# Mutating a minibinder against ribosomal protein S9

How does a small helical protein grip a surface where greasy side chains, charges and exposed loop backbone lie side by side? Covering the grease is favorable, but polar groups stripped of water need new partners. That is the problem at this site on archaeal 30S ribosomal protein S9.

Target sequence: MAQALRVDPYKTVFVGKRKEAVARLKVERGQGRVMINGMPVELIGNWVVREKILVPLRLAEEVWRTHNFYINVQGGGIMGQADACAIAIARAIVAIDPDLKPVIERYDYHLLSGDPRRTEPKKPNRRSARRFKQKSYR

Starting binder, 83 residues: GEFNEMVRSLAKKYTVKELKRFTRRALRIIGAEIRELERSAESEEEYEELRRLKRKRRNLRRFLRALEEHGDPLAYIFFYGNQ

Co-folded model of the target and the binder:
């Protein structure tokens, strides 16, 4: 049976992970808000952290201008958290506009590497951990 | 410069009421960071970071003042943006 539907980005939680850091992102149509743990990204004190988070959005300005991004991030250190956020954002951008995938990959392949599955919300997929490691476990 | 661009970006996206709340929270966070660094700083790099944090705190205080006194985030740029 065919695995059915495209991911609806507006009903999906996008996850980015880097070392111990885990970012969980929800996206909605909007006017370009980017909020990290309840604070606008513009008000984050460390400019290096802020720029790491914003890189994927700068590659996708139209998506950024028309959407709001709400991210909860926890675990790891501050630079790992910034990376986790950027990964989650990149995944959301590609779900919204798949034509941007080559653009993001060309800039930084790591932002989209390790994405496990889009068509199996509750089951592992093969291009992810479940298919990556032969199914001879048990 | 960079703070002015932050103000312009925030002004497009958030209400004055939201910006007051976020700015007050940002001031609490940076205040704690400054107090910790004042207690622990020993190297020139740490003293430079302390100076940078204090400048940012000053700019955030001015931004909050613009919001409170003028109800307009862009008033920050008008009154303080060339300093």
């Amino acid at each position: 049976m065919a695995q059915a539907l495209r991911v609806d980005p507006y009903k999906t939680v996008f996850v980015g992970k880097r070392k111990e850091a885990v970012a969980r992102l929800k996206v909605e149509r909007g006017q370009g808000r980017v909020m990290i743990n309840g604070m606008p990204v513009e008000l984050i004190g460390n400019w290096v952290v802020r720029e790491k988070i914003l890189v994927p959005l700068r590659l996708a300005e139209e998506v950024w201008r028309t959407h709001n991004f709400y991210i909860n991030v926890q675990g790891g250190g501050i630079m790992g958290q910034a990376d986790a956020c950027a990964i989650a954002i990149a995944r959301a951008i590609v779900a919204i506009d798949p034509d941007l995938k080559p653009v993001i990959e060309r800039y930084d392949y790591h932002l989209l590497s390790g994405d496990p599955r889009r068509t199996e919300p509750k089951k592992p997929n093969r291009r992810s951990a479940r298919r990556f490691k032969q199914k001879s476990y048990r | 410069g960079e703070f002015n661009e932050m103000v312009r970006s925030l002004a497009k996206k958030y209400t004055v009421k939201e910006l007051k709340r976020f700015t007050r929270r940002a001031l609490r966070i940076i205040g704690a960071e400054i107090r910790e660094l004042e207690r622990s700083a020993e190297s020139e790099e740490e003293y430079e970071e302390l100076r940078r944090l204090k400048r940012k705190r000053r700019n955030l205080r001015r931004f909050l003042r613009a919001l409170e006194e003028h109800g307009d985030p862009l008033a920050y740029i008008f009154f303080y943006g060339n300093q």

Every structure here, and every gain, loss or tie, is a computational estimate rather than a measurement. Each design mutates the running best binder, initially the starting sequence.

## Y14N, R25V, K56E

Would swapping in this variant improve predicted binding?

Result: No, a large setback.

The binder's loop residue Tyr14 lies against target Arg33, Met35 and Pro40; asparagine only hydrogen-bonds to Arg33. In helix 2, Val25 loses arginine's bonds to the target backbone at Asn37 and Gly38. Glu56, in helix 3, forms a salt bridge with target Arg50, and the binder shifts.

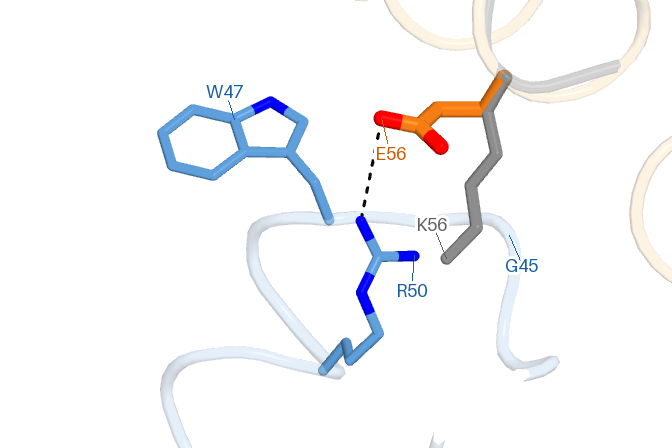
K56E near target Gly45, Trp47 and Arg50, old binder overlaid on the new pose (old side chain gray, new orange, target blue). Dashes in these pictures mark polar contacts in a single prediction; a bond that most other predictions lack is treated as absent in the text.

## E2D, Y14L

Is this pair harmful or helpful?

Result: Very harmful, the prediction suggests.

No reliable binding arrangement emerges. Shortening Glu2 in helix 1 may disrupt its salt bridge to target Arg50, and leucine lacks Tyr14's broad ring.

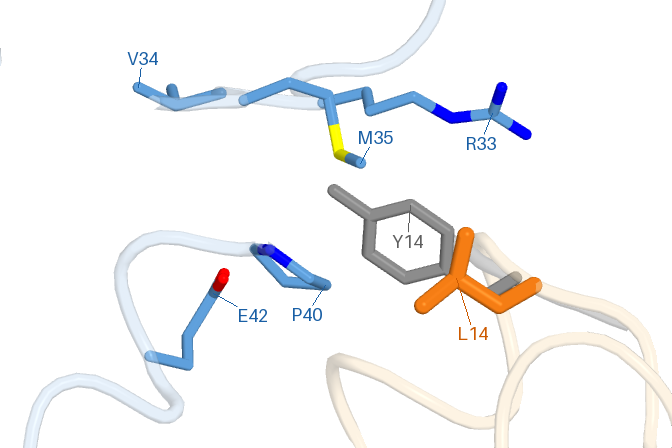
Y14L with target Arg33, Met35 and Pro40.

## L10R, F22L, R52V

After these mutations, does the modelled binder attach better?

Result: No, far less well.

Its placement becomes uncertain. Previously, Leu10 rests on target Glu42 and Leu43, Phe22 covers target Met35 and Pro40, and Arg52 has no steady partner. Burying a charge at position 10 is one plausible cost.

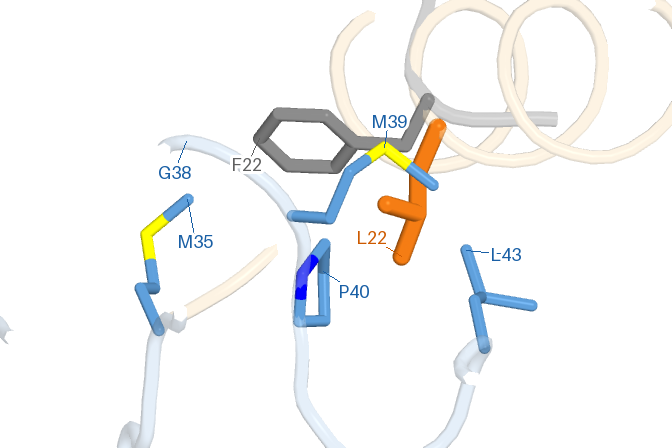
F22L overlaid on the earlier pose, near target Met35 and Pro40.

## K12R, K13L

If built, would this variant be expected to outbind the running best?

Result: Most likely, yes.

Near the end of helix 1, Arg12 hydrogen-bonds to the backbone of target Gln31, which lysine only grazed. Leu13 lies along target Gln31, Gly32 and Arg33, giving up a salt bridge to Glu42 that seems dispensable. Both mutations carry forward.

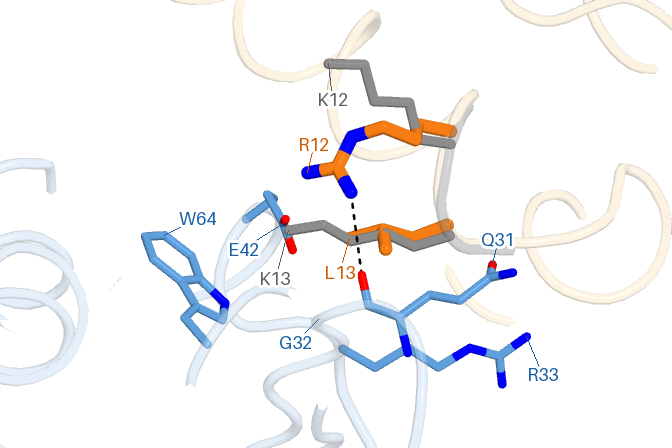
K13L and K12R beside target Gln31, Gly32 and Arg33.

## S9N, L13I, F22D

Would adopting this trio improve computed binding?

Result: No, it's a lateral change.

Asn9 loses serine's hydrogen bond to target Glu42, Ile13 leaves target Gly32, and Asp22 keeps only target Pro40. New packing by binder Tyr14, Ile29 and Ile30 may compensate.

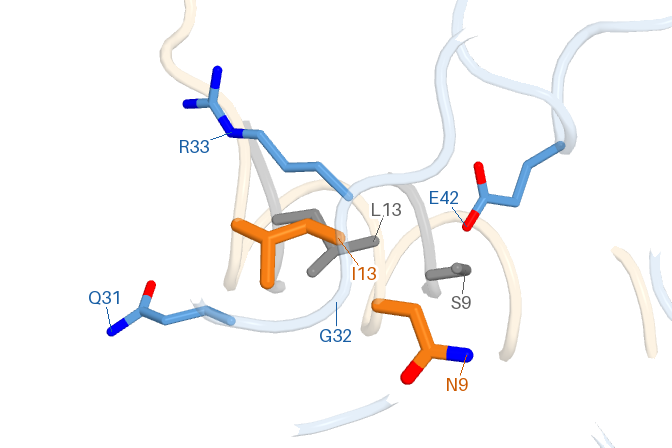
L13I and S9N with target Gln31, Arg33 and Glu42.

## S9E, L13R, F22Y

Do these mutations hurt or help predicted binding?

Result: They hurt, apparently.

Arg13 restores the salt bridge to target Glu42, and Tyr22 packs as phenylalanine does. Glu9, however, replaces a hydrogen bond to that glutamate with a nearby negative charge, a possible source of repulsion.

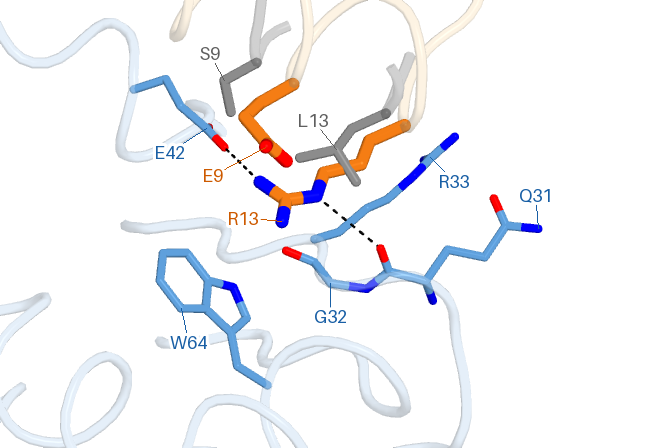
L13R and S9E with target Gln31, Arg33 and Glu42.

## S9Y, L13Q, A26K

Is the binder predicted to hold on better with these changes?

Result: No, much less well.

Tyr9 and Arg12 lose the hydrogen bonds to target Glu42 and Gln31, respectively, and Gln13 covers less of the target loop. New backbone bonds from Gln13 to target Gln31 and Lys26 to target Leu43 apparently cannot compensate.

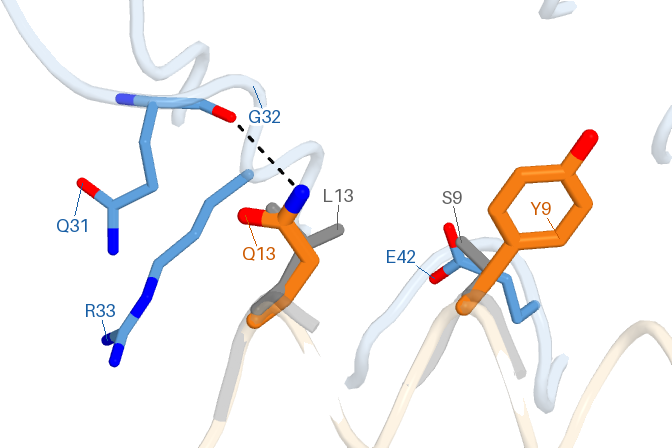
L13Q and S9Y near target Gln31, Arg33 and Glu42.

## E2K, R12E

Assuming these charge reversals were built, should we expect tighter binding?

Result: Probably not; the designs would be even.

Lys2 gives up the salt bridge to target Arg50, and Glu12 releases target Gln31. Neither contact looks essential, perhaps because water readily replaces exposed polar partners.

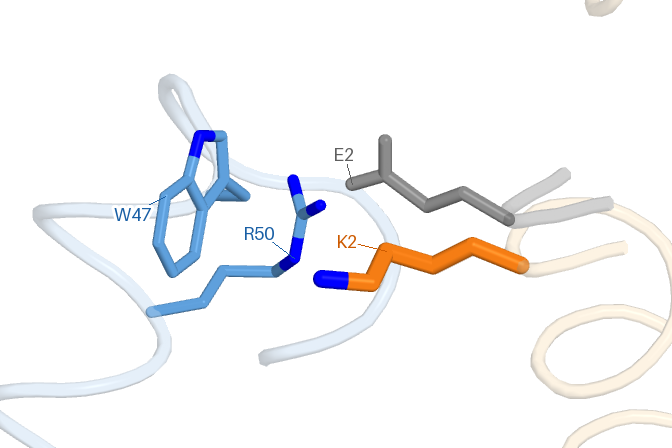
E2K beside target Trp47 and Arg50.

## R25M, A26Y

Would switching to this variant improve modelled binding?

Result: No, a setback.

Met25 still touches target Met39 but cannot donate arginine's hydrogen bonds to the target loop. Tyr26 adds packing and a backbone bond at target Leu43, while binder Leu10 loses that residue, possibly through crowding.

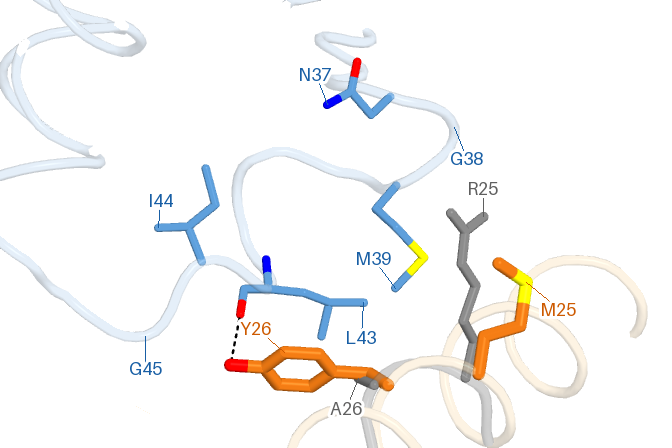
A26Y and R25M with target Asn37, Gly38, Met39 and Leu43.

## E2Y, E18W

Is trading these acids for aromatics harmful or helpful?

Result: Very harmful, by prediction.

Salt bridges to target Arg50 and Arg33 disappear. Tyr2 still hydrogen-bonds to Arg50, while Trp18 settles on target Met35 and Pro40. Its bulk may explain why the binder shifts and binder Arg25 loses part of its hold.

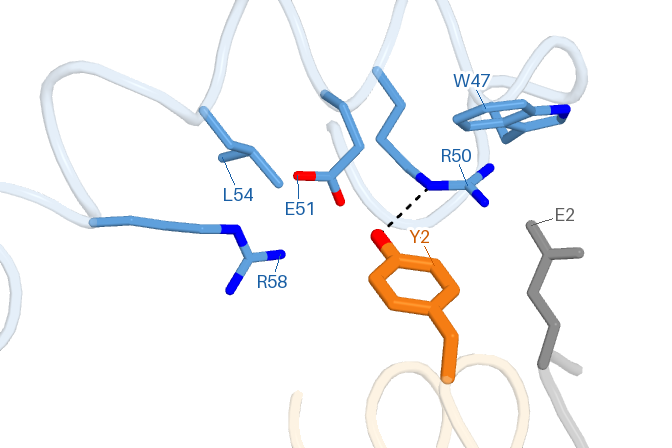
E2Y near target Trp47, Arg50 and Glu51.

## E2L, Y14W, L60F

Does the computed binder attach better after these mutations?

Result: No, it attaches less well.

Trp14 covers target Arg33, Met35 and Pro40, Phe60 in helix 3 meets target Leu43, and Leu2 drops a seemingly expendable salt bridge. These contacts do not explain the decline.

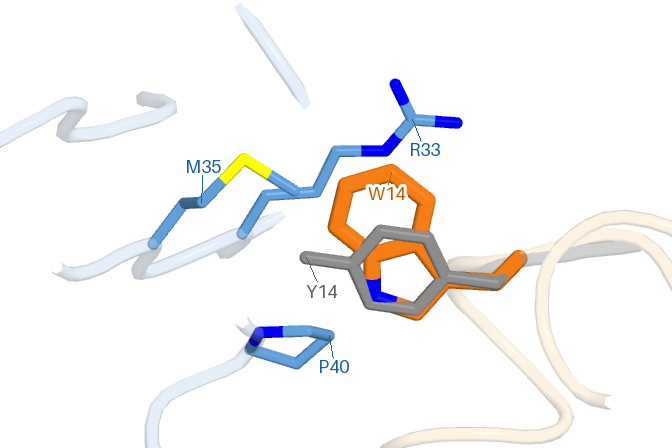
Y14W with target Arg33, Met35 and Pro40, old binder overlaid on the new pose.

## Y14I, R25S

Once built, would this design be expected to beat the running best?

Result: Probably not; it would fall far short.

The prediction finds no convincing placement. Removing both the ring against target Arg33 and Pro40 and the arginine reaching target Asn37 and Gly38 may leave too little anchorage.

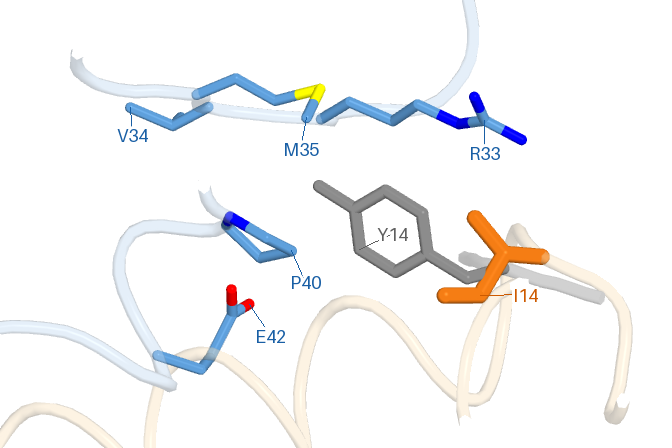
Y14I overlaid on the earlier pose, near target Arg33, Met35 and Pro40.

## M6N, F22I

Would trading the running best for this variant improve predicted affinity?

Result: No, a sideways move.

In helix 1, Asn6 stays against target Glu42 and bonds to its backbone. Ile22 keeps target Pro40 and exchanges Met35 for Met39, while binder Tyr14 picks up Met35, perhaps balancing the change.

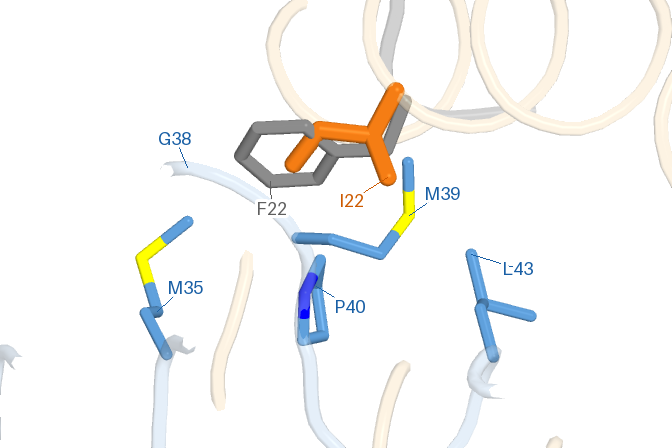
F22I among target Met35, Met39 and Pro40.

## L13R, K56L

Does this pair harm or help modelled binding?

Result: Neither, apparently.

Arg13 adds backbone bonds at target Gln31 and Gly32 as binder Arg12 loses its own. Leu56 touches target Gly45 and removes a positive charge near target Arg50. Gains and losses may cancel.

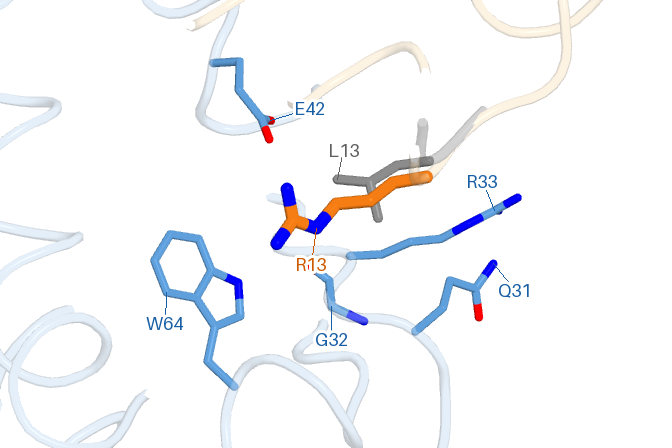
L13R with target Gln31, Gly32, Arg33 and Trp64.

## S9Y, Y14D

With these mutations, is attachment predicted to improve?

Result: No, it becomes far weaker.

No dependable complex emerges. Asp14 puts a small, charged group where a ring covered target Pro40, and Tyr9 may be too large for serine's place beside target Glu42.

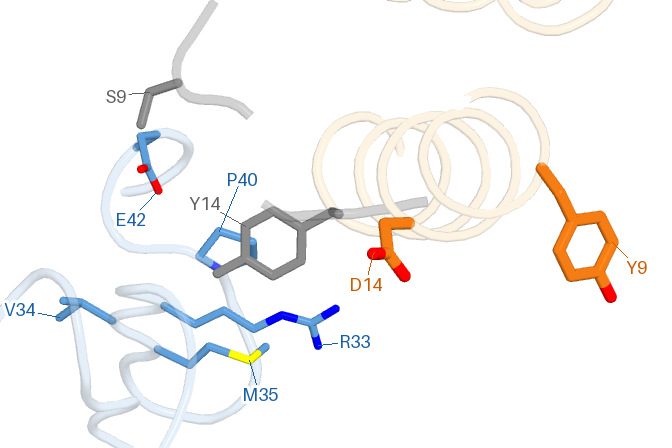
Y14D and S9Y overlaid on the earlier pose, near target Arg33, Pro40 and Glu42.

## L13F, E18K, F22E

If made, should this variant be expected to bind better?

Result: Probably not; it would trail badly.

Phe13 retains most of leucine's contacts. Lys18 trades the salt bridge with target Arg33 for a bond to the target's Gly38 backbone, and Glu22 lies on nonpolar target Met39 and Pro40. The rearranged charges may be costly together.

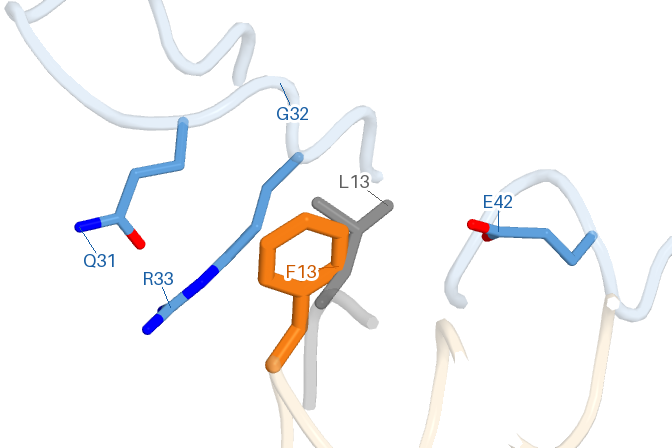
L13F beside target Gln31, Gly32 and Arg33.

## E2L, F22I

Would substituting this design improve computed binding?

Result: No, it comes out level.

Leu2 forfeits the bridge to target Arg50, and Ile22 again sits on target Met39 and Pro40. Position 22 appears not to need a ring.

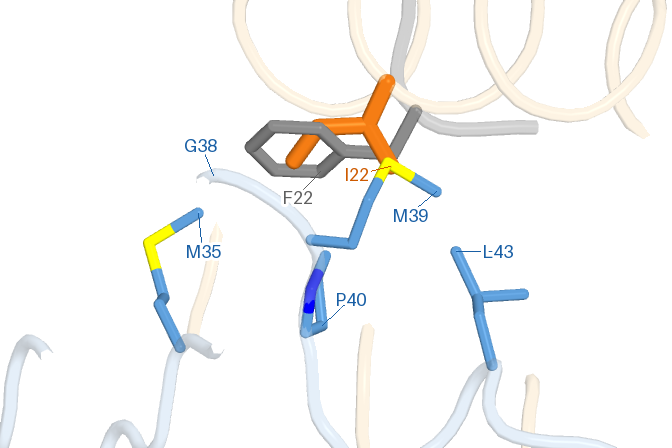
F22I near target Met35, Met39 and Pro40.

## E18N, F22L, E49M

Is this trio harmful or helpful to predicted binding?

Result: Helpful, apparently.

Asn18 releases target Arg33, and Leu22 keeps only target Pro40. In helix 3, where Glu49 had no stable partner, Met49 nestles against target Asn46, Trp47 and Val48. This largely hydrophobic patch may outweigh the losses, though no design isolates it. All three mutations carry forward.

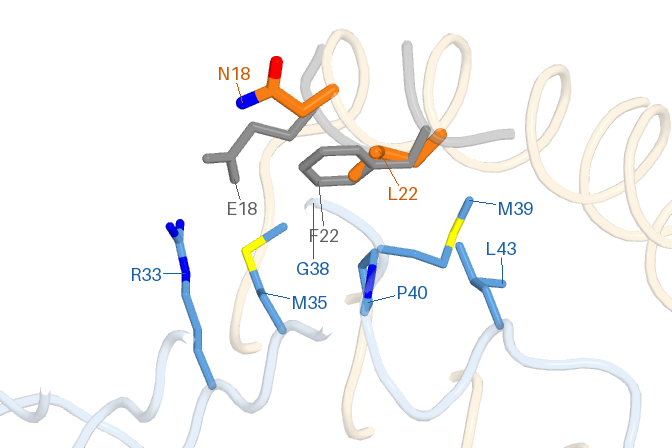
F22L and E18N with target Arg33, Met35 and Pro40.

## L10Y, L13A

After replacing these leucines, does the modelled binder attach better?

Result: No, far less well.

It cannot be placed reliably. Tyr10 may crowd target Glu42 and Leu43, while Ala13 offers little surface to the target loop around Gly32.

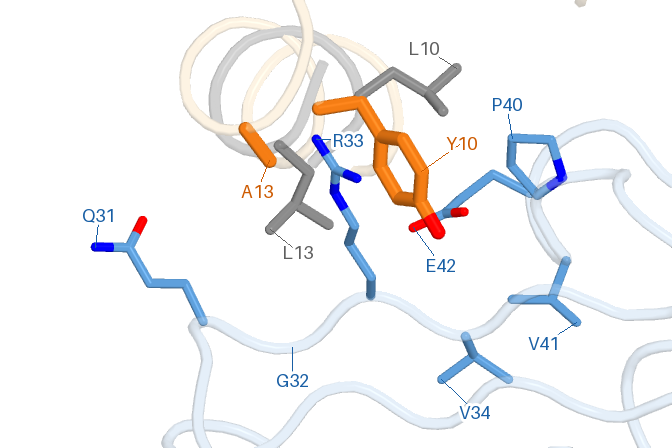
L10Y and L13A overlaid on the earlier pose, near target Gln31, Arg33 and Glu42.

## What this target wants

The best design overall carries K12R, K13L, E18N, F22L and E49M. It is predicted to bind far better than the start, with a confidently modelled interface.

Final sequence: GEFNEMVRSLARLYTVKNLKRLTRRALRIIGAEIRELERSAESEEEYEMLRRLKRKRRNLRRFLRALEEHGDPLAYIFFYGNQ

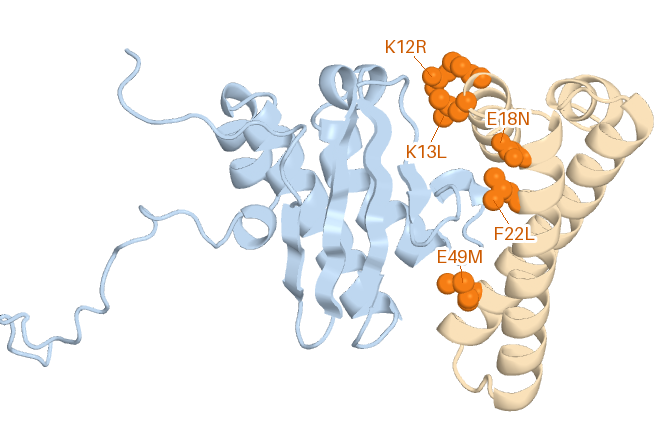
The final complex, with the target pale blue, the binder pale orange and mutated side chains as orange spheres.

Because mutations always come in groups, preferences at single positions are inferences. The predictions favor a binder core of Leu10 against target Glu42 and Leu43, Tyr14 across target Arg33, Met35 and Pro40, and Arg25 donating hydrogen bonds to the target's loop backbone. Every design replacing one of these fares worse.

Around that core, they favor Arg12 with Leu13 along the target's Gln31 loop, a small polar residue at binder position 9, alanine at 26, and a flexible hydrophobic side chain at 49 reaching target Trp47. Binder positions 2 and 22 are more forgiving, and the salt bridges from 2, 13 and 18 appear dispensable. The predictions argue against bulk at 9 or 26, charge or a large ring at 10, and tryptophan or lysine at 18.